# Side-chain changes in a minibinder against a DUF2442 protein

The surface this binder covers, on a bacterial DUF2442 domain-containing protein, centres on an exposed strand edge, with acidic side chains along it and aromatic and aliphatic residues nearby. The 90-residue minibinder lays its second strand against that edge, while its second helix sits alongside.

Target sequence: MEWDVIDVKVAGDFALVVRFQDGLQGAVKFSPSFFRGVFTHLANPPEFQKVHVVDGVVTWPGELDLAPDAMYAEIKRSGEWLLN

Starting binder: MKFRFRPITDSEEFRRLVKGDRPRAYAYQLGNLVIYVYYNKDLGKIFLEAEVNGEVVERLEVEVEEPVDLEDKREFREVALEAVRDFLRR

Here is the predicted structure of the unmutated complex.
């Protein structure tokens, strides 16, 4: 799929840089409000830093996935995805 | 893929149904819309929670009307994506 992610890197405190299969690249930035419910522990930098890609999806241990289609759409529109 | 959605109006019941040590989850956000899809391994069921501007507007049990292997990571992600799309079309 065009929205498959092939690379993710942590870009400082609670931000990511992602690269898609088609060459699109952009930032994912997390507000403190994102870290709630099942995502609460990711407010801890060592846990946040475990981010990786599985099968084109940005994810953390526990299979906590970020929807790549939404990510692609927002990064294509504005260069970044702001998660609250 | 075909889905049946059943509302869960009791917020404490919903939290119990999606609660667990690190339940599998899929987070979808566009603009002010946030949708989470959860998988409860013990029940073999998936659930959807939608928020608008930080306020929960929907809590659903999601039934997939065809055989799926929700234990398979790729199948769960595919089911979650399609469930979100179906929810948004309604």
């Amino acid at each position: 799929m065009e929205w498959d992610v092939i690379d993710v890197k942590v870009a400082g405190d609670f931000a990511l840089v992602v690269r898609f299969q088609d060459g699109l690249q952009g930032a994912v930035k997390f507000s403190p409000s994102f870290f709630r419910g099942v995502f609460t522990h990711l407010a801890n930098p060592p846990e946040f830093q475990k981010v990786h890609v599985v099968d084109g999806v940005v994810t953390w241990p526990g299979e906590l996935d970020l929807a790549p289609d939404a990510m692609y759409a927002e990064i294509k529109r504005s260069g970044e995805w702001l998660l609250n | 893929m075909k889905f049946r959605f059943r509302p869960i109006t009791d917020s404490e019941e919903f939290r119990r149904l999606v609660k667990g040590d690190r339940p599998r989850a899929y987070a979808y956000q566009l603009g002010n819309l946030v949708i989470y899809v959860y998988y409860n391994k013990d029940l073999g069921k998936i659930f959807l929670e939608a928020e608008v501007n930080g306020e929960v507007v929907e809590r659903l049990e999601v039934e997939v009307e065809e055989p799926v292997d929700l234990e398979d990571k790729r199948e769960f992600r595919e089911v979650a994506l399609e469930a979100v799309r179906d929810f948004l079309r309604r």

All structures and binding effects here are computed; none is measured in a laboratory. Each variant is compared with the parent sequence, meaning the best design so far.

## K73D

Binder Lys73, on the second helix, rests against target Glu63 and forms a salt bridge with it. Does the K73D variant lose affinity?

Result: Yes, predicted affinity falls sharply.

No reliable bound arrangement emerges. Aspartate probably turns the attraction to target Glu63 into repulsion.

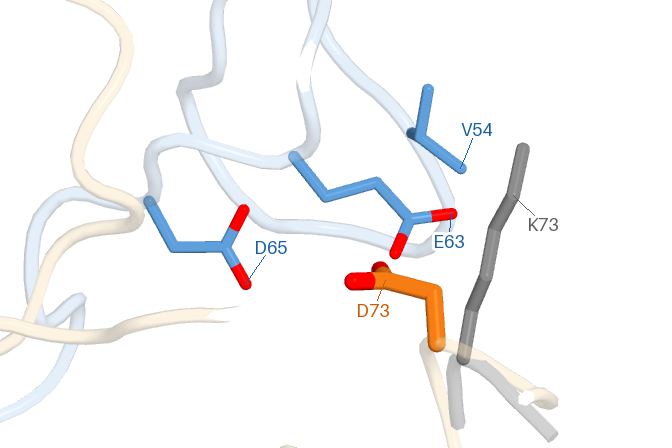
K73D overlaid on the parent's pose near target Val54, Glu63 and Asp65, with the old side chain gray, the new one orange and target residues blue. These views use one predicted model apiece and draw its polar contacts as dashes; the text follows the consensus of the predictions, so the two can differ.

## K73E

Glutamate now replaces the same lysine, the partner of target Glu63. Is K73E a gain or a loss for binding?

Result: Seemingly a large loss, as modelled.

Again the binder cannot be placed with confidence. A longer acid does not rescue it, which points to charge as the problem.

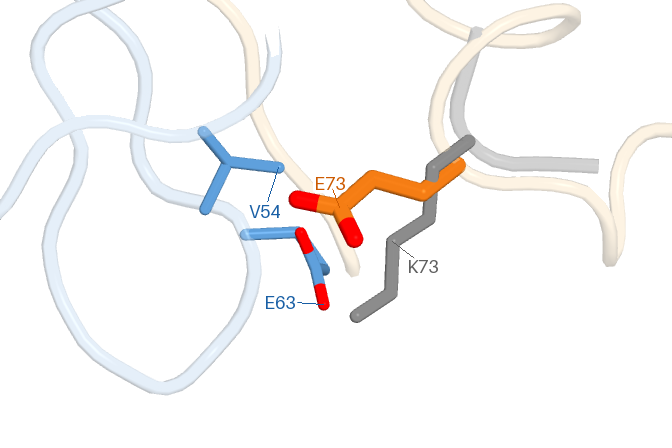
K73E with target Val54 and Glu63.

## R85Y

Binder Arg85, further along the helix, only grazes target Trp3 and Asp69. What consequence does R85Y have?

Result: Essentially none for predicted binding.

Tyrosine hydrogen-bonds to target Asp69, but a bond at the rim may be worth little when water competes for it.

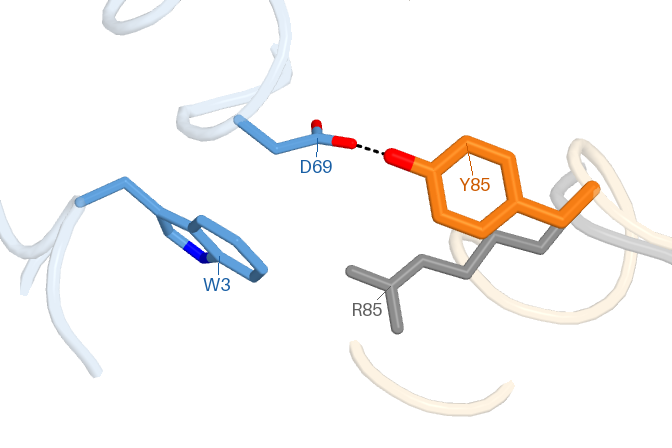
R85Y with target Trp3 and Asp69.

## L81R

One helical turn back, binder Leu81 also scarcely reaches target Trp3 and Asp69. Can L81R be regarded as beneficial?

Result: Yes, predicted binding improves, and L81R joins the parent sequence.

Arginine lies against both residues. Its long, positive side chain plausibly suits an aromatic ring next to an acid.

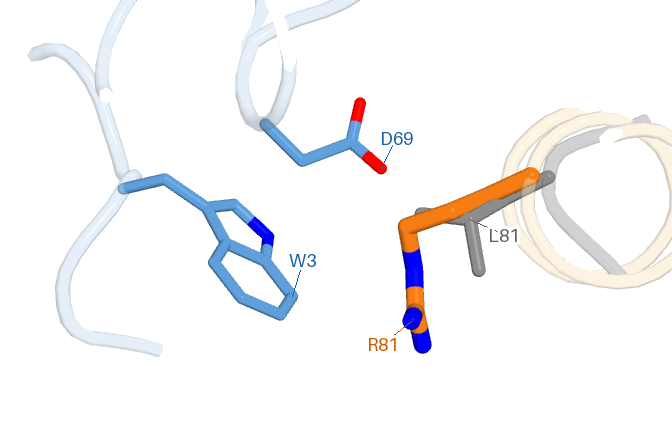
L81R with target Trp3 and Asp69.

## Q29F

On the second strand, binder Gln29 touches target Leu83 and hydrogen-bonds to the target's Asn84 backbone, while its own backbone bonds to target Trp81. Is Q29F favourable or unfavourable?

Result: Unfavourable for predicted binding.

Phenylalanine meets target Phe34, Trp81 and Leu83, but the hydrogen bonds go, as does packing elsewhere with target Val54, Asp65 and Glu74. The bulky ring may nudge the binder out of position.

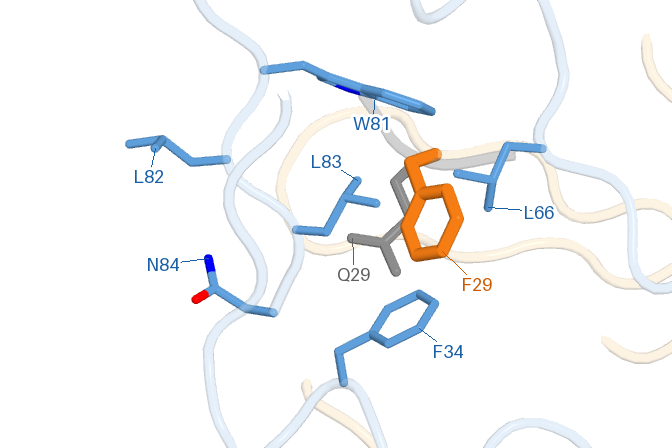
Q29F with target Phe34, Leu66, Trp81, Leu82, Leu83 and Asn84.

## E51V

Binder Glu51, on the fourth strand, forms a salt bridge with target Arg36. Does the E51V variant lose affinity?

Result: No, it gains predicted affinity and is carried forward.

Valine sits against target Arg36, and binder Ala27 and Tyr36 gain contact with target Phe34. This closer packing may outweigh the lost salt bridge and other losses, including hydrogen bonds to target Arg36 and Trp81.

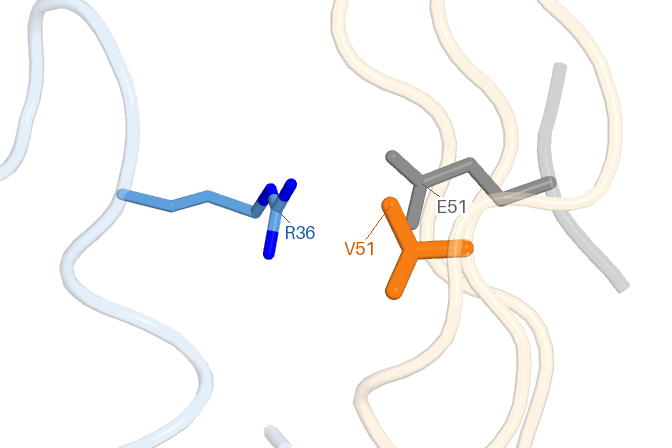
E51V with target Arg36.

## R77Q

From the second helix, binder Arg77 forms salt bridges with target Asp55 and Asp65 and leans on target Val57. Is R77Q a gain or a loss?

Result: Seemingly a heavy loss of predicted affinity.

Glutamine manages only a hydrogen bond to target Asp65. New contacts elsewhere do not compensate, suggesting that this acidic patch needs arginine's charge and reach.

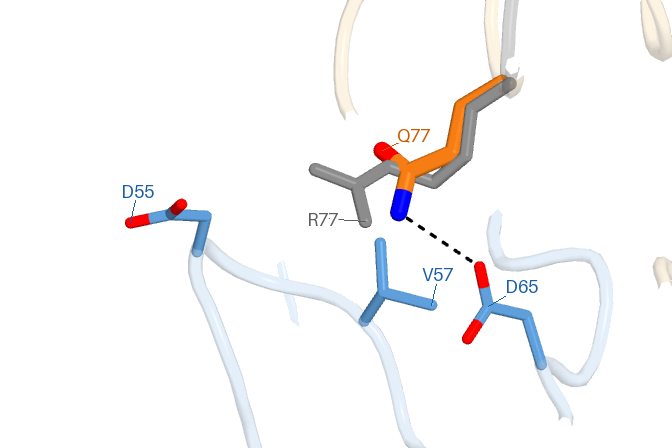
R77Q with target Asp55, Val57 and Asp65.

## Y26R

Binder Tyr26, on the second strand, covers target Ala67. What does Y26R do to binding?

Result: Predicted binding is about unchanged.

Arginine keeps that contact and adds a salt bridge to target Asp65. Meanwhile, binder Glu49 and Arg74 lose theirs to target Arg36 and Asp55, respectively, so the effects may cancel.

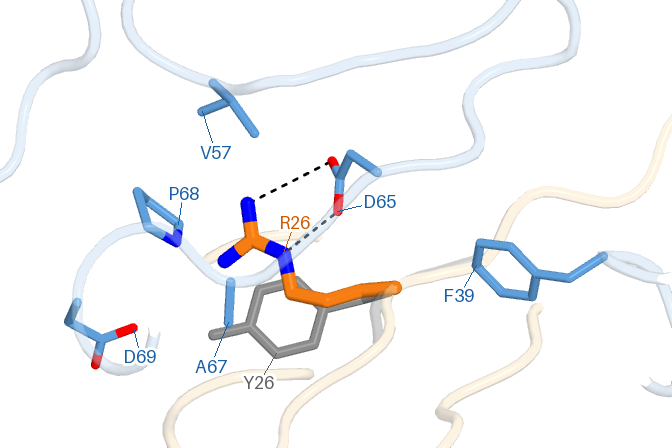
Y26R with target Phe39, Val57, Asp65, Ala67, Pro68 and Asp69.

## K73R

In the current parent sequence, binder Lys73 simply rests against target Glu63. Can K73R be regarded as beneficial?

Result: Yes, modelled binding is stronger, and the change is kept.

Arginine touches target Val54 and Glu63, hydrogen-bonds to target Thr59 and forms a salt bridge with target Asp65. It preserves the positive charge that the acids reversed, and its broad tip probably reaches more partners than lysine's can.

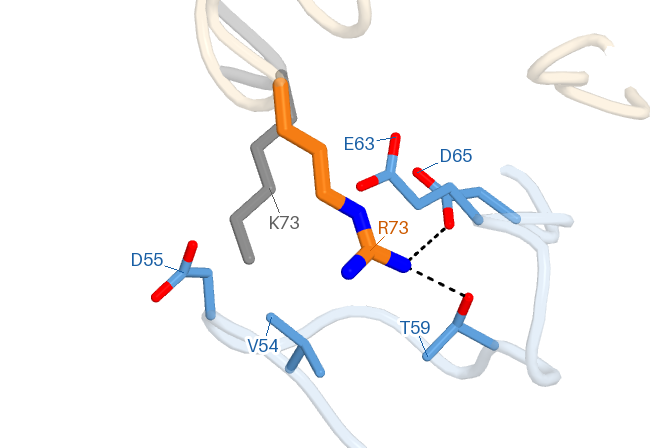
K73R with target Val54, Asp55, Thr59, Glu63 and Asp65.

## R24H

Binder Arg24, on the second strand, lies along target Glu63 and pairs with its charge. Is R24H favourable or unfavourable?

Result: Unfavourable, according to the prediction.

Histidine still touches target Glu63 but offers a hydrogen bond in place of the salt bridge. Being shorter and mostly neutral, it is probably a poorer partner for the acid.

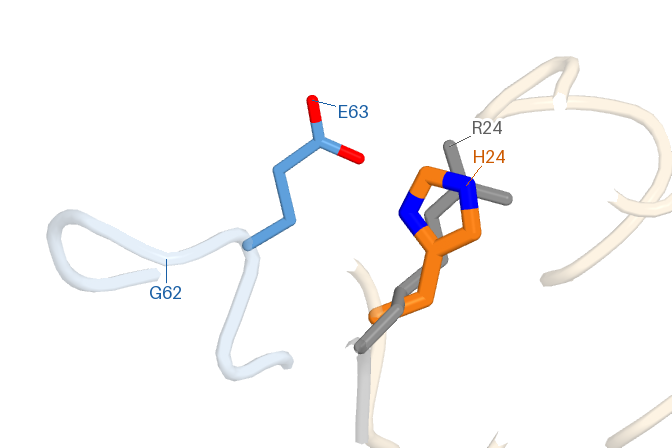
R24H with target Gly62 and Glu63.

## R73L/R77K

Binder Arg73 and Arg77 both form salt bridges with target Asp65, and between them also contact target Val54, Asp55, Val57, Thr59 and Glu63. Does the R73L/R77K variant lose affinity?

Result: Yes, the predicted loss is large.

The complex has no dependable modelled arrangement. Leucine removes a charge and lysine offers fewer hydrogen-bond donors; either could hurt, and this variant cannot separate them.

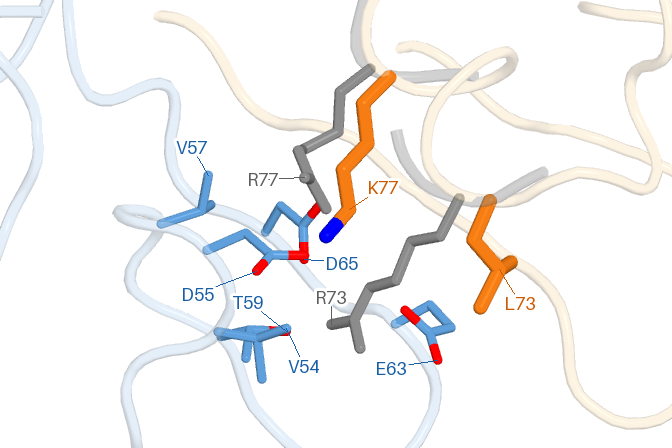
R73L/R77K with target Val54, Asp55, Val57, Thr59, Glu63 and Asp65.

## E49D

Binder Glu49, on the fourth strand, now only brushes target Arg36. Is E49D a gain or a loss?

Result: Seemingly neither; the prediction is a wash.

Aspartate's contact is just as faint, so the length of this acid appears to matter little.

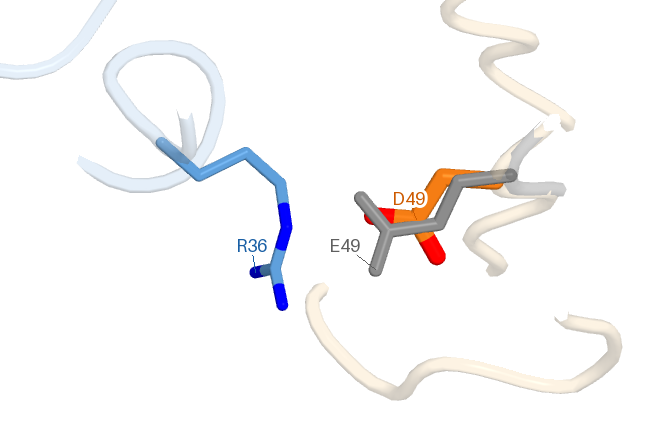
E49D with target Arg36.

## V34N

Binder Val34, on the third strand, sits against target Phe34. What consequence does V34N have?

Result: None to speak of in computed binding.

Asparagine skims target Arg36 and Asn84, while binder Tyr36 gives up its contacts with target Phe34 and gains a hydrogen bond to target Arg36. These and other shifts may balance out.

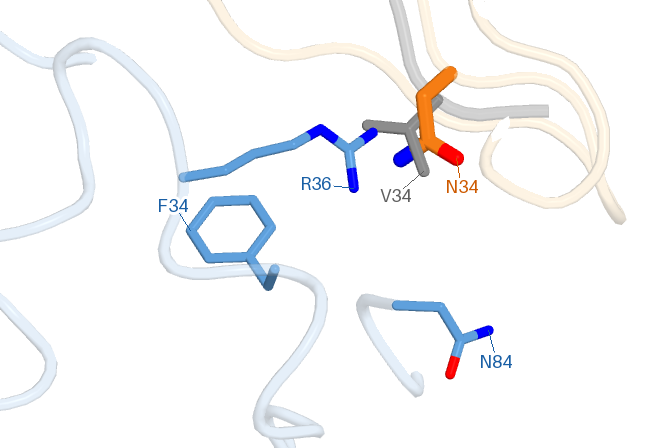
V34N with target Phe34, Arg36 and Asn84.

## Q29G

Binder Gln29 now touches target Trp81 and Leu83 and hydrogen-bonds to the backbone of target Leu82 and Asn84. Can Q29G be regarded as beneficial?

Result: Yes, predicted binding improves, and Q29G enters the parent sequence.

Glycine gives up the side-chain contacts but restores the backbone hydrogen bond to target Trp81. Given that phenylalanine fares worse than glutamine, close backbone approach may matter more here than side-chain packing.

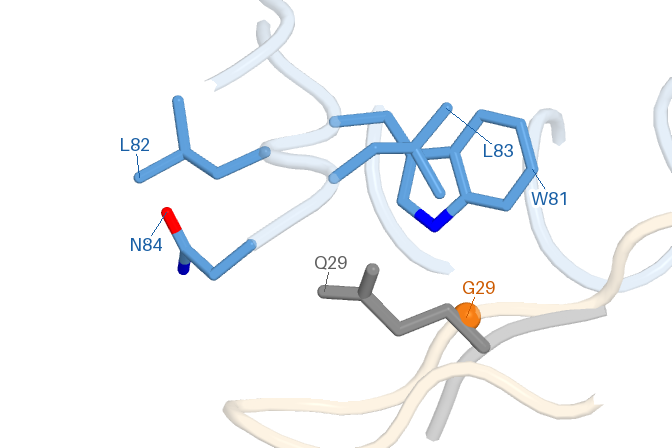
Q29G with target Trp81, Leu82, Leu83 and Asn84.

## A25K/A27M

Binder Ala25 and Ala27 pair backbone to backbone with target Glu63, Asp65 and Ala67. Both touch target Phe39, and Ala27 also meets target Phe34. Is A25K/A27M favourable or unfavourable?

Result: Strongly unfavourable for predicted binding.

The strand pairing survives. Lysine reaches target Val38, Gly62 and Leu64, and methionine meets target Phe34, Leu66, Trp81 and Leu83. However, both lose target Phe39, and binder Gly29 and Tyr36 lose hydrogen bonds. Crowding is a likely cause, though neither change can be blamed alone.

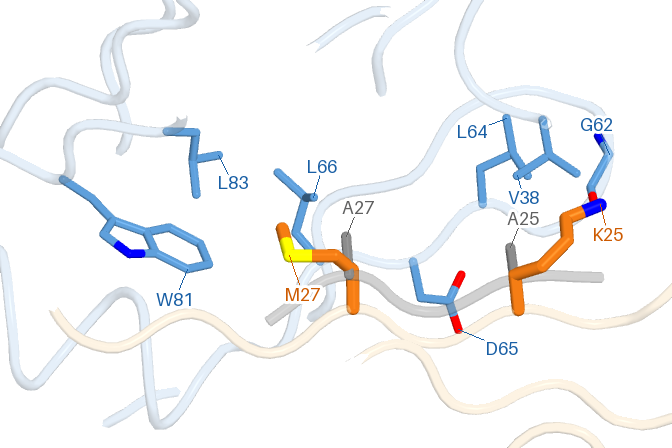
A25K/A27M with target Val38, Gly62, Leu64, Asp65, Leu66, Trp81 and Leu83.

## R24N

Binder Arg24 still holds its salt bridge to target Glu63. Does the R24N variant lose affinity?

Result: Yes, computed affinity drops steeply.

Asparagine touches target Glu63 with neither a salt bridge nor the hydrogen bond that histidine makes, which may explain the larger penalty.

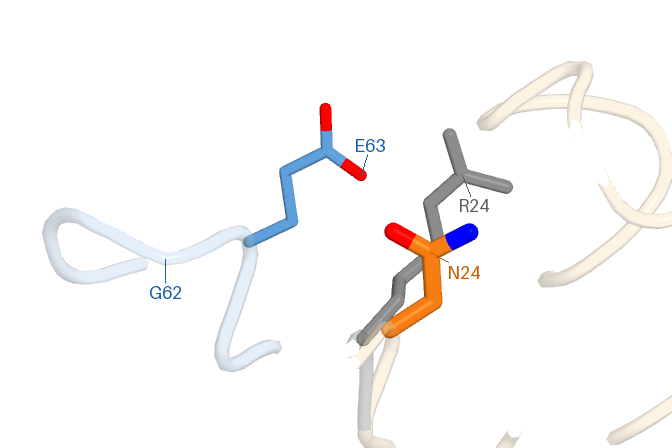
R24N with target Gly62 and Glu63.

## L30V

Binder Leu30, ending the second strand, makes only glancing contact with target Glu74. Is L30V a gain or a loss?

Result: Seemingly neither, as modelled.

Valine is similarly marginal, so this side chain probably contributes little.

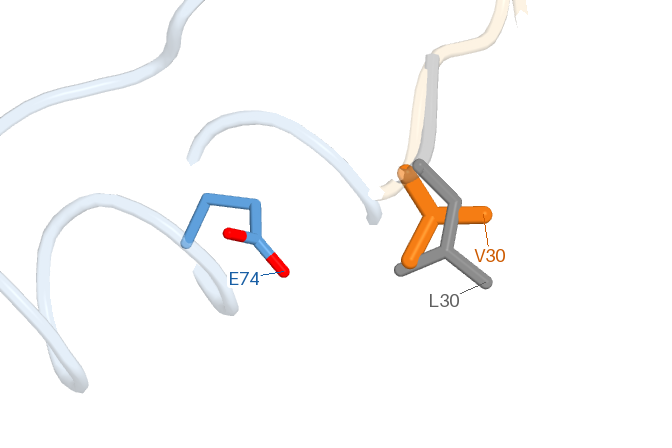
L30V with target Glu74.

## V18T

Binder Val18, on the first helix, hardly reaches target Val38. What does V18T do to binding?

Result: Predicted binding stays about the same.

Threonine is similar in size and likewise on the fringe, presumably too remote for its hydroxyl to matter.

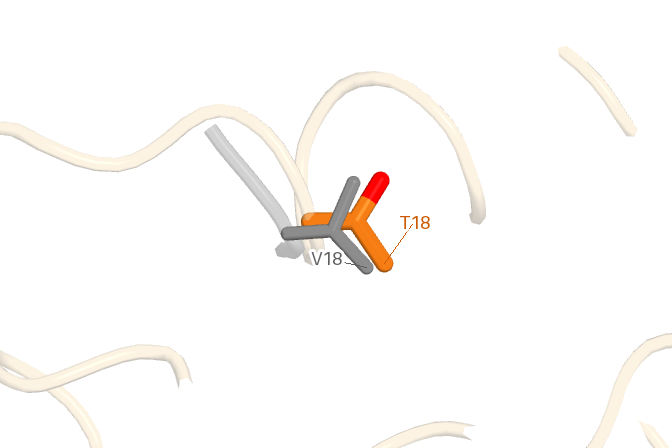
V18T, with no target residue near enough to draw.

## P23V/Y28S

On the second strand, binder Pro23 touches target Val38, and binder Tyr28 covers target Ala67 and Ala70. Can P23V/Y28S be regarded as beneficial?

Result: Yes, predicted binding is stronger, and both changes are kept.

Valine retains the contact with target Val38, while serine only grazes target Ala67, Ala70 and Trp81. Binder Lys41 gains a salt bridge to target Glu63, but binder Gly29 loses its bond to target Trp81, and binder Arg73 its contact with target Val54. The contacts do not clearly explain the gain, and neither change is tested alone.

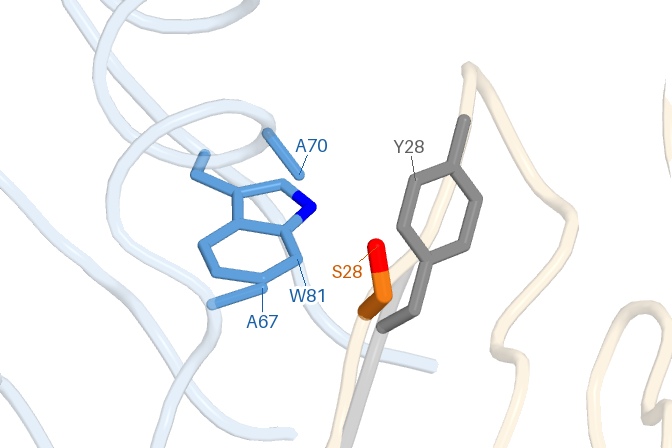
Y28S with target Ala67, Ala70 and Trp81.

## The combined design: P23V/Y28S/Q29G/E51V/K73R/L81R

This last variant is the best overall. Its predicted binding is far better than that of the starting design, and its interface is modelled with confidence.

Final sequence: MKFRFRPITDSEEFRRLVKGDRVRAYASGLGNLVIYVYYNKDLGKIFLEAVVNGEVVERLEVEVEEPVDLEDRREFREVAREAVRDFLRR

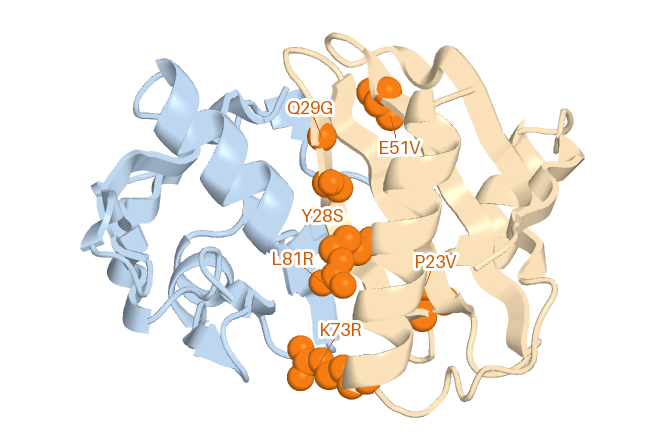
The whole final complex, with the target pale blue, the binder pale orange and side chains that differ from the start as orange spheres.

## What this target wants from a binder

The predictions favour a binder strand paired with the backbone of target Glu63, Asp65 and Ala67. Alanines at binder positions 25 and 27 fit against the target's phenylalanines, and enlarging both together is costly. Position 29 likewise prefers glycine to glutamine, and glutamine to phenylalanine.

They also favour positive charge facing the target's acids. Arginines at binder positions 24, 73 and 77 engage target Glu63 and Asp65, and another at 81 meets target Trp3 and Asp69. The changes to avoid are acids at 73, shorter neutral residues at 24 or 77, and the R73L/R77K pair. Placement matters, since an extra arginine at 26 brings no predicted gain.

Beside the paired strands, the favoured design relies on packing: binder Tyr36 against target Phe34, Arg36 and Phe39, binder Val23 and Tyr38 against target Val38, and valine in preference to glutamate at binder position 51. The changes tried at binder positions 18, 30, 34, 49 and 85 make little predicted difference, so these look like the places with the most freedom.